The starting design is a 122-residue nanobody that sits against a helical stretch and adjoining loop of large ribosomal subunit protein uL29 from a Planctomycetota bacterium. Every structure and outcome here is a computer prediction of binding, and nothing has been measured.

Target sequence: MTFDALRGQPEKELQAKQNQLAQENFKAQFTTEAMTPQRGTEIRNRRRELARIRTVLEGRKALERAKAEEQTIEGKLKLLGKPHEGDQAQKRSRTKLKNRLSQVKRTIRELDALSKGK

Starting nanobody, numbered sequentially along the chain: QVQLQESGGGLVQAGGSLRLSCAVSGSISNIWATGWYRQAPGKQREFVASILSDGPTYYRDSVKGRFTISRDNAKNTVYLQMNSLKPEDTAVYYCNAGLEDEGNPDRLYIYWGQGTQVTVSS

Predicted complex (target, then binder):
């Protein structure tokens, strides 16, 4: 299954596929059957699909964490007041948060593009 | 649930002092910051002071040197000591707090008190 097809699936379906493919490869590891080219290909294909599923799921987790951090930084900026209201220490603390916010917004854009098949 | 209760407001003559208190109660977990805002009639709410959980304090320029924010962790209470009060300090003062979620430390929740009136007469 392609990355594009996997990206369209709910997390529960991806986790179910992950469990199924891992179980199939685990069973194949302990069989007494002779290794054939077809059996080797199946094991490799399941490993590749497991890797693709993990990449999709980890990308979704990373995007969720980045969006949560964005909301936290925006809340912190709100607690510190507006840029022109506070003293120099407040302005320096705001600048650090604004710089981090820019980095987090870039990360969100990059992860969101990857989750949509760029 | 988290609740903030301000107290210590009142009427004072210019040059006088007041101490505001903000008691934080409820499911108190990771407080990132506590602070004070104020709102005069017909004006927008404006920043006054904040104190971060790790100690740094920040002030509005017009109150720096006159106001001191402090915290008593044993009582979960934040104070605003207001000295050399001026008529332009007249406002409703609101306490706020930012708390981090126990299950998701990258998420901040902001709570507000109901406010306490400070009136400075000339």
């Amino acid at each position: 299954m392609t990355f594009d097809a996997l990206r369209g699936q709910p997390e529960k379906e991806l986790q179910a596929k992950q469990n199924q493919l891992a179980q199939e490869n685990f069973k194949a590891q302990f069989t007494t059957e002779a290794m054939t080219p077809q059996r080797g290909t199946e094991i490799r294909n399941r490993r590749r699909e497991l890797a693709r599923i993990r990449t999709v799921l980890e990308g979704r987790k990373a995007l969720e964490r980045a969006k949560a951090e964005e909301q936290t930084i925006e809340g912190k900026l709100k607690l510190l007041g507006k840029p022109h209201e506070g003293d120099q220490a407040q302005k320096r603390s705001r600048t650090k948060l604004k710089n981090r916010l820019s980095q987090v917004k870039r990360t969100i854009r990059e992860l969101d593009a990857l989750s949509k098949g760029k | 649930q988290v609740q903030l209760q301000e107290s210590g407001g009142g009427l004072v003559q210019a040059g006088g002092s007041l101490r505001l208190s903000c008691a934080v109660s409820g499911s108190i977990s990771n407080i990132w910051a506590t602070g004070w805002y104020r709102q005069a009639p017909g004006k927008q709410r404006e920043f006054v002071a904040s104190i971060l959980s790790d100690g740094p304090t920040y002030y509005r320029d017009s109150v720096k040197g006159r106001f001191t924010i402090s915290r008593d962790n044993a009582k979960n209470t934040v104070y605003l000591q207001m000295n050399s009060l001026k008529p332009e300090d007249t406002a409703v003062y609101y306490c706020n707090a930012g708390l981090e979620d126990e299950g998701n430390p990258d998420r901040l929740y902001i709570y507000w008190g109901q406010g306490t009136q400070v009136t400075v007469s000339s």

CDR3 follows the target helix from A68 to L79, with binder L108 against T72, G75 and K76, and binder E100 salt-bridged to K76. W32 of CDR1 covers target K76, L79 and L80. In CDR2, Y58 lies against target L80, A89, Q90 and S93, while Y59 and nearby framework residues engage the target loop at E85 and D87. Each candidate carries substitutions in the parent sequence, the best design so far, and is compared with it.

With P56V and L108F, predicted affinity is higher. CDR2 position 56 has no stable target contact before or after. In CDR3, phenylalanine keeps leucine's contacts with target T72, G75 and K76 and also reaches L79, while the backbone hydrogen bond shifts from T72 to Q71. A broad ring plausibly suits the flat patch left by G75, which has no side chain. Both substitutions enter the parent sequence.

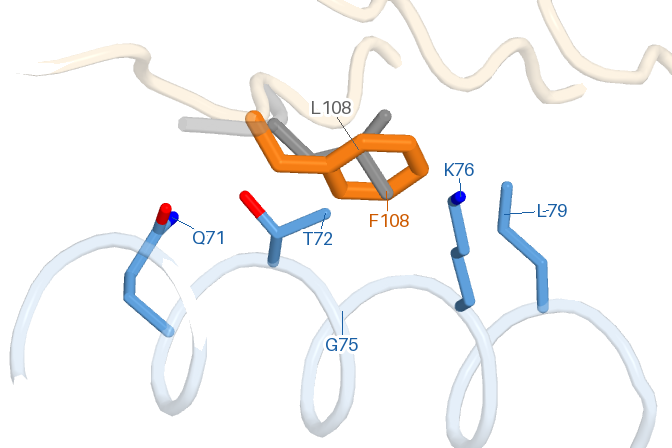
L108F beside target Q71, T72, G75, K76 and L79, with the old side chain gray, the new one orange and target residues blue. These views use one predicted model apiece and draw its polar contacts as dashes; some don't hold up in repeat predictions, and the text doesn't count them.

A33K with R107H is far less likely to bind, by the model. In the parent, A33 of CDR1 only grazes target L79, and R107 of CDR3 grazes Q71 and T72. The candidate cannot be placed reliably, so its contacts are unknown; a long, charged lysine may fit poorly beside the leucine.

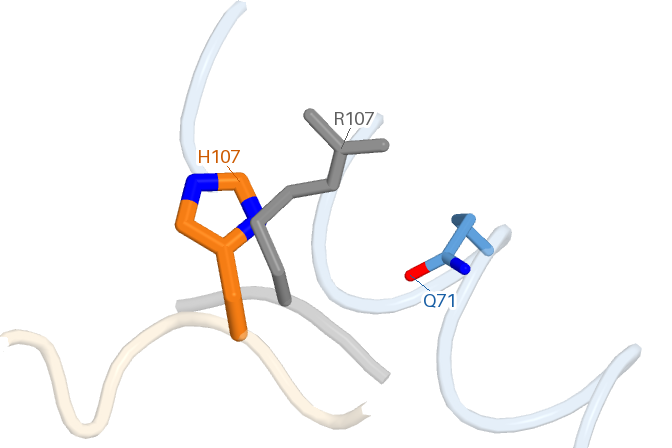
R107H overlaid on the parent pose, near target Q71.

D106N and F108L lower predicted affinity. CDR3 position 106 stays at the fringe of the interface. Leucine at 108 gives up target L79, and binder E100 no longer rests against K76, so the smaller side chain is the likelier cause.

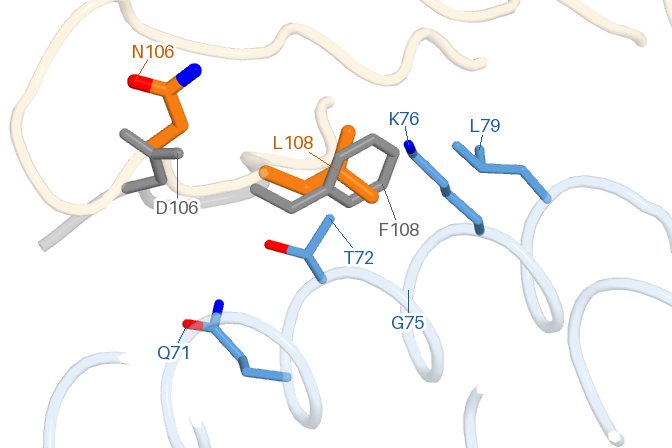
F108L and D106N, with target Q71, T72, G75, K76 and L79.

For Y59D with F108V, predicted affinity is much lower, and no dependable pose emerges. Y59 bonds to target D87 through its backbone, which aspartate could also do, but the substitution brings one negative charge near another. Valine, meanwhile, offers the helix much less surface than phenylalanine.

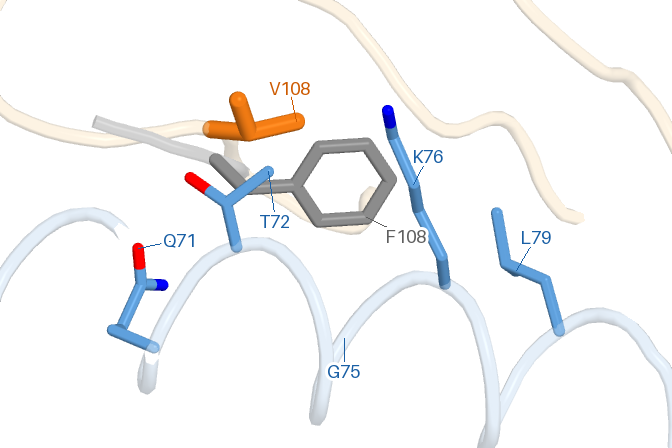
F108V on the parent pose, facing target Q71, T72, G75, K76 and L79.

E100Y and P105I make binding far less likely in the model, leaving the placement uncertain. These CDR3 substitutions remove the salt bridge to target K76 and the proline that rests on target E64 and A68. Losing proline's rigidity may alter the loop's shape.

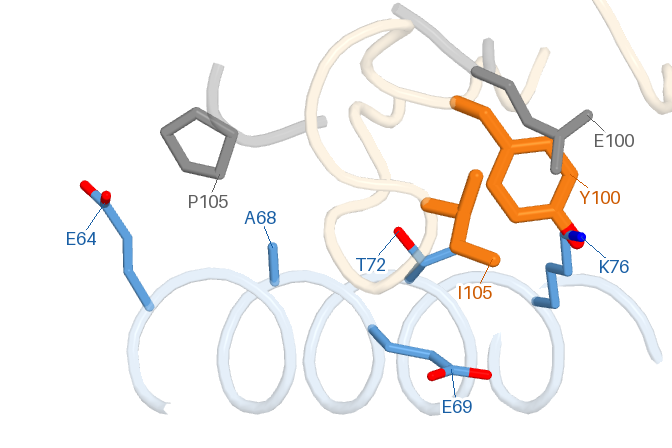
P105I and E100Y superimposed on the parent pose, with target E64, A68, E69, T72 and K76.

Y58F with E100T leaves predicted affinity about the same. Phenylalanine retains the tyrosine's nonpolar contacts but cannot hydrogen-bond to target S93, and threonine loses target K76 altogether. Neither polar interaction appears essential. Binder F108 also slips off L79 without an evident penalty.

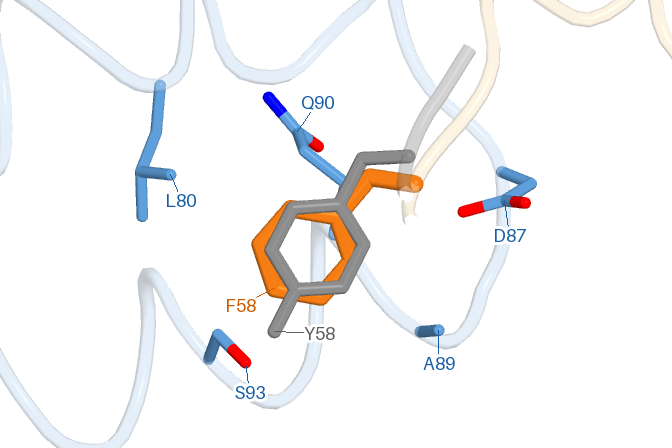
Y58F among target L80, D87, A89, Q90 and S93.

A33G and D106T bring no appreciable change in predicted affinity. Glycine skims target L79 as alanine did, and threonine makes only glancing contact with A68 and T72. Binder F108 again loses L79, so that contact alone is unlikely to explain the ring's value.

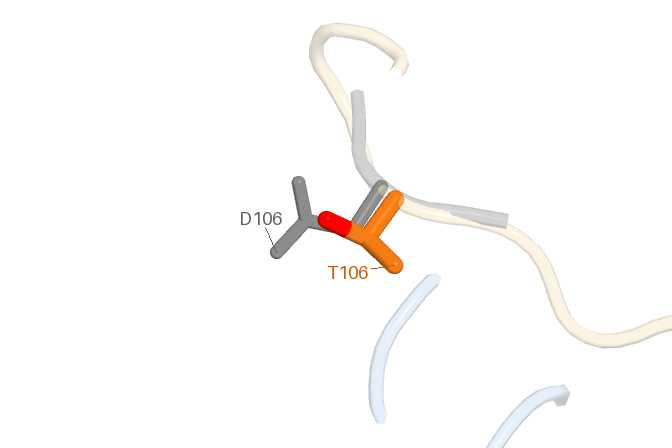
D106T, with no target residue near enough to draw.

The candidate with E100D and F108M has far lower predicted affinity and no trustworthy pose. Aspartate keeps the charge facing target K76 but shortens its reach, while methionine replaces a rigid ring with a flexible chain. Since threonine was tolerated at 100, suspicion falls more on methionine.

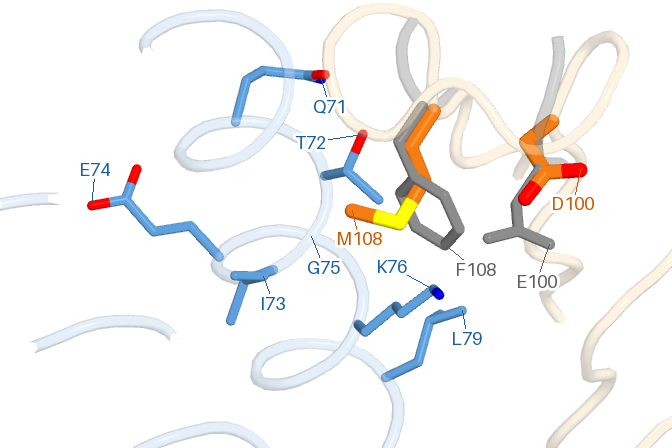
F108M and E100D placed on the parent pose, along target Q71 to K76 and L79.

Y58F paired with D106Y is about as likely to bind as the parent, by the model. F58 keeps target L80 and Q90 but loses A89 and S93, while Y106 settles against target T72. The changes may offset each other, or both may matter little.

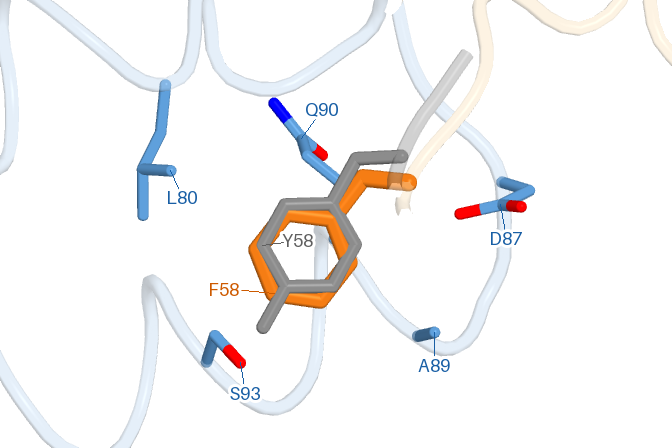
Y58F in this candidate, near target L80, D87, A89, Q90 and S93.

Predicted affinity holds steady with Y58N and E100K. Asparagine trades the ring's broad coverage for contact with target Q90, including a hydrogen bond to its backbone. Lysine gives up the K76 salt bridge and lies against target T72, and binder W32 gains L97. Position 58 apparently need not be aromatic, nor position 100 acidic.

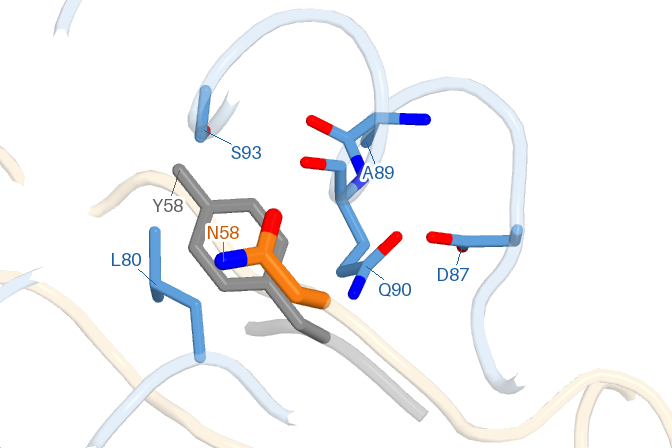
Y58N with target L80, D87, A89, Q90 and S93.

W32V with A33Q sharply lowers predicted affinity, and the model finds no convincing arrangement. Valine probably cannot span target K76, L79 and L80 as tryptophan does, and glutamine adds polar bulk beside L79. Either CDR1 substitution could be responsible.

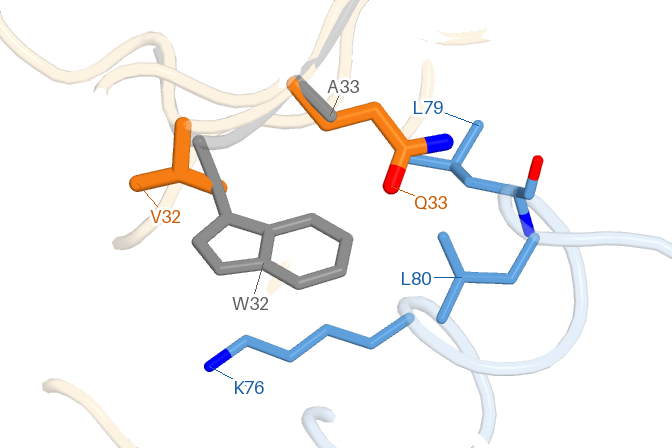
W32V and A33Q overlaid on the parent pose, by target K76, L79 and L80.

Y58F combined with F108L is less likely to bind, by the model. F58 loses target S93, and L108 loses L79 and the backbone bond to Q71. New contacts, from binder W32 to L97 and binder D106 to T72, do not compensate. Y58F was tolerated in other pairings, which again points to the smaller side chain at 108.

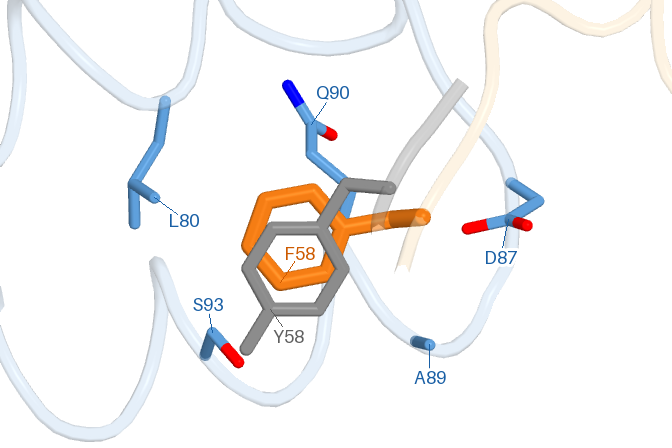
Y58F in this pairing, beside target L80, D87, A89, Q90 and S93.

R107K and F108Q give much lower predicted affinity, with the pose unresolved. Lysine preserves the charge at a peripheral position. Glutamine is the more drastic change, putting a polar amide where the ring covered target G75 and L79.

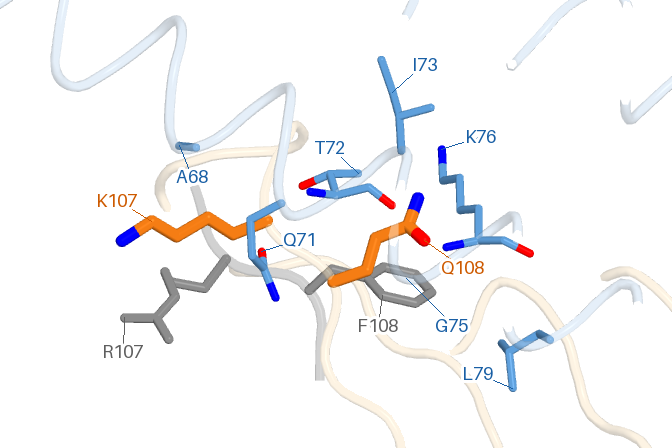
F108Q and R107K on the parent pose, with target A68, Q71, T72, I73, G75, K76 and L79.

With G98Y and R107Y in CDR3, modelled binding is far less likely and no reliable complex forms. Both original residues only brush the target, G98 at L79 and R107 at Q71 and T72, so lost contacts explain little. Tyrosine in place of glycine may crowd the interface or distort the loop.

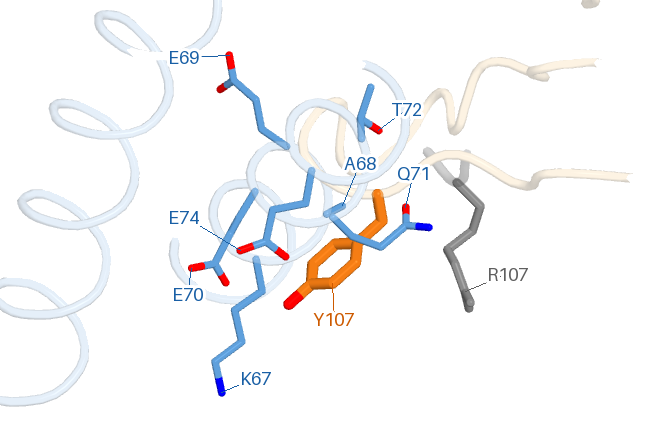
R107Y superimposed on the parent pose, near target K67 to T72 and E74.

Predicted affinity falls steeply for P105R with F108Y, and the placement is again uncertain. Arginine removes the proline lying against target E64 and A68. Tyrosine keeps the ring at 108 but adds a hydroxyl that may lack a partner. Their effects cannot be separated.

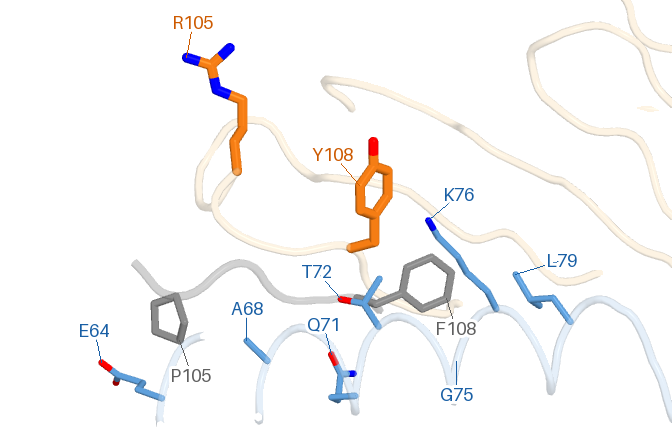
F108Y and P105R laid over the parent pose, with target E64, A68, Q71, T72, G75, K76 and L79.

S50N and Y58R, both in CDR2, raise predicted affinity. Serine hardly reached target L80, whereas asparagine hydrogen-bonds to Q90 and the backbone of L79. Arginine exchanges the S93 bond for bonds to the backbone of target L80, K82 and D87. These donors plausibly suit the carbonyls exposed where the helix ends, despite the like charge of target R94 nearby. Binder W32, L52 and V56 gain contacts, while framework Y37 and F47 lose some. Both substitutions join the parent sequence.

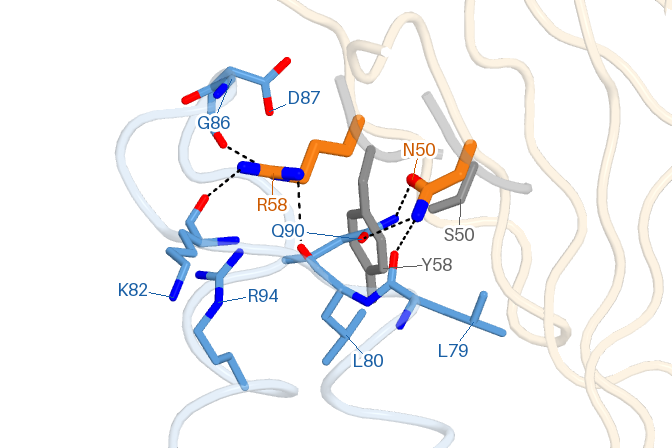
Y58R and S50N with target L79, L80, K82, G86, D87, Q90 and R94.

N50K with I110L is far less likely to bind than this new parent, by the model, and yields no credible pose. Lysine probably cannot reproduce asparagine's bonds to target L79 and Q90. Leucine changes the branching of a CDR3 side chain that fits against target G75 and L79.

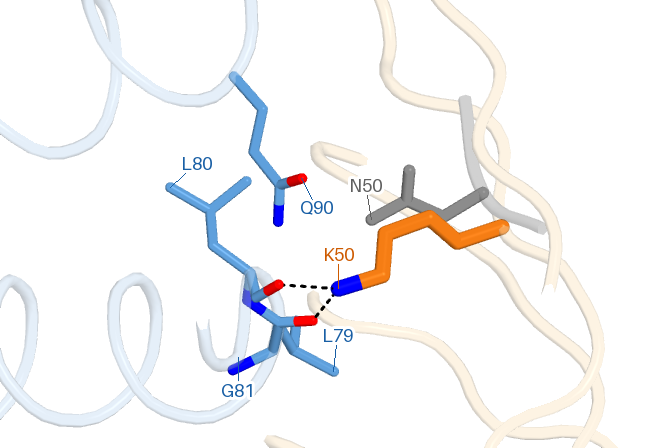
N50K near target L79, L80, G81 and Q90.

For N50L and T57Y, predicted affinity is much lower. Leucine touches target L80 but forfeits the hydrogen bonds to L79 and Q90, and CDR2 position 57 remains marginal. Binder L52 and V56 also lose their hold on Q90. Binder R58 is no longer close to target R94, but any relief seems outweighed by the lost polar network.

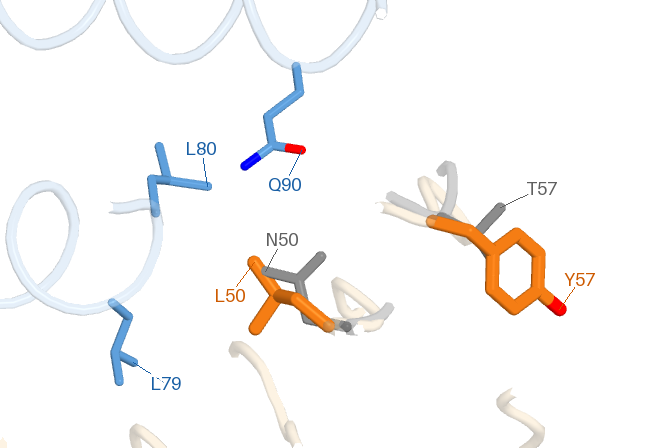
N50L and T57Y beside target L79, L80 and Q90.

A33L with F108S leaves predicted affinity far lower and the pose undetermined. Serine removes most of the surface that covered target T72, G75, K76 and L79, while the larger side chain at 33 may crowd L79.

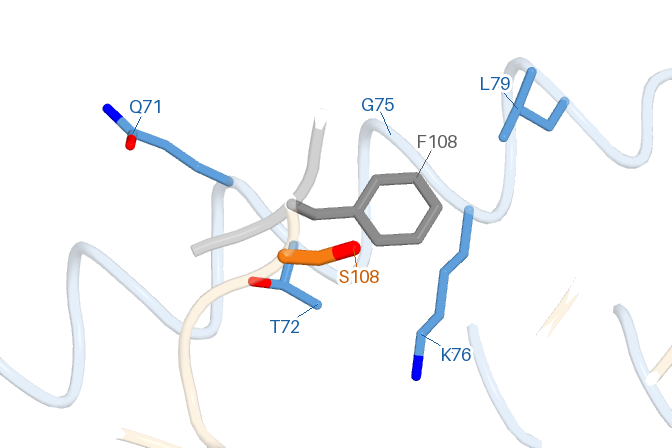
F108S facing target Q71, T72, G75, K76 and L79.

The best design carries S50N, P56V, Y58R and L108F. Its predicted affinity is far higher than the starting design's, and the modelled interface is moderately confident.

Final sequence: QVQLQESGGGLVQAGGSLRLSCAVSGSISNIWATGWYRQAPGKQREFVANILSDGVTRYRDSVKGRFTISRDNAKNTVYLQMNSLKPEDTAVYYCNAGLEDEGNPDRFYIYWGQGTQVTVSS

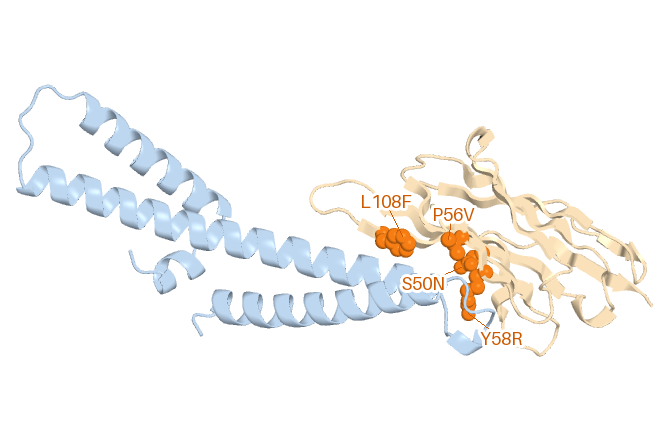
The whole final complex, with the target pale blue, the binder pale orange and side chains that differ from the start as orange spheres.

The predictions favor nonpolar coverage of this target's helix and hydrogen-bond donors at its end, although paired substitutions make each assignment an inference. On the helix, the best-supported choice is phenylalanine at binder 108, over target T72, G75, K76 and L79; every candidate replacing it has lower predicted affinity. Binder W32 and I110 cover more of that surface, and P105 rests farther along, near target A68. At the helix end and loop, the model favors binder N50 and R58 together, bonding to the target backbone and Q90, with binder Y59 and K64 holding target D87.

Binder positions 100 and 106 accept varied side chains, and the salt bridge to target K76 appears dispensable. The predictions argue against enlarging binder A33 or G98 beside target L79, or replacing N50 with leucine or lysine. They also counsel caution at lightly contacting positions such as binder R107, since every candidate altering it is far less likely to bind in the model.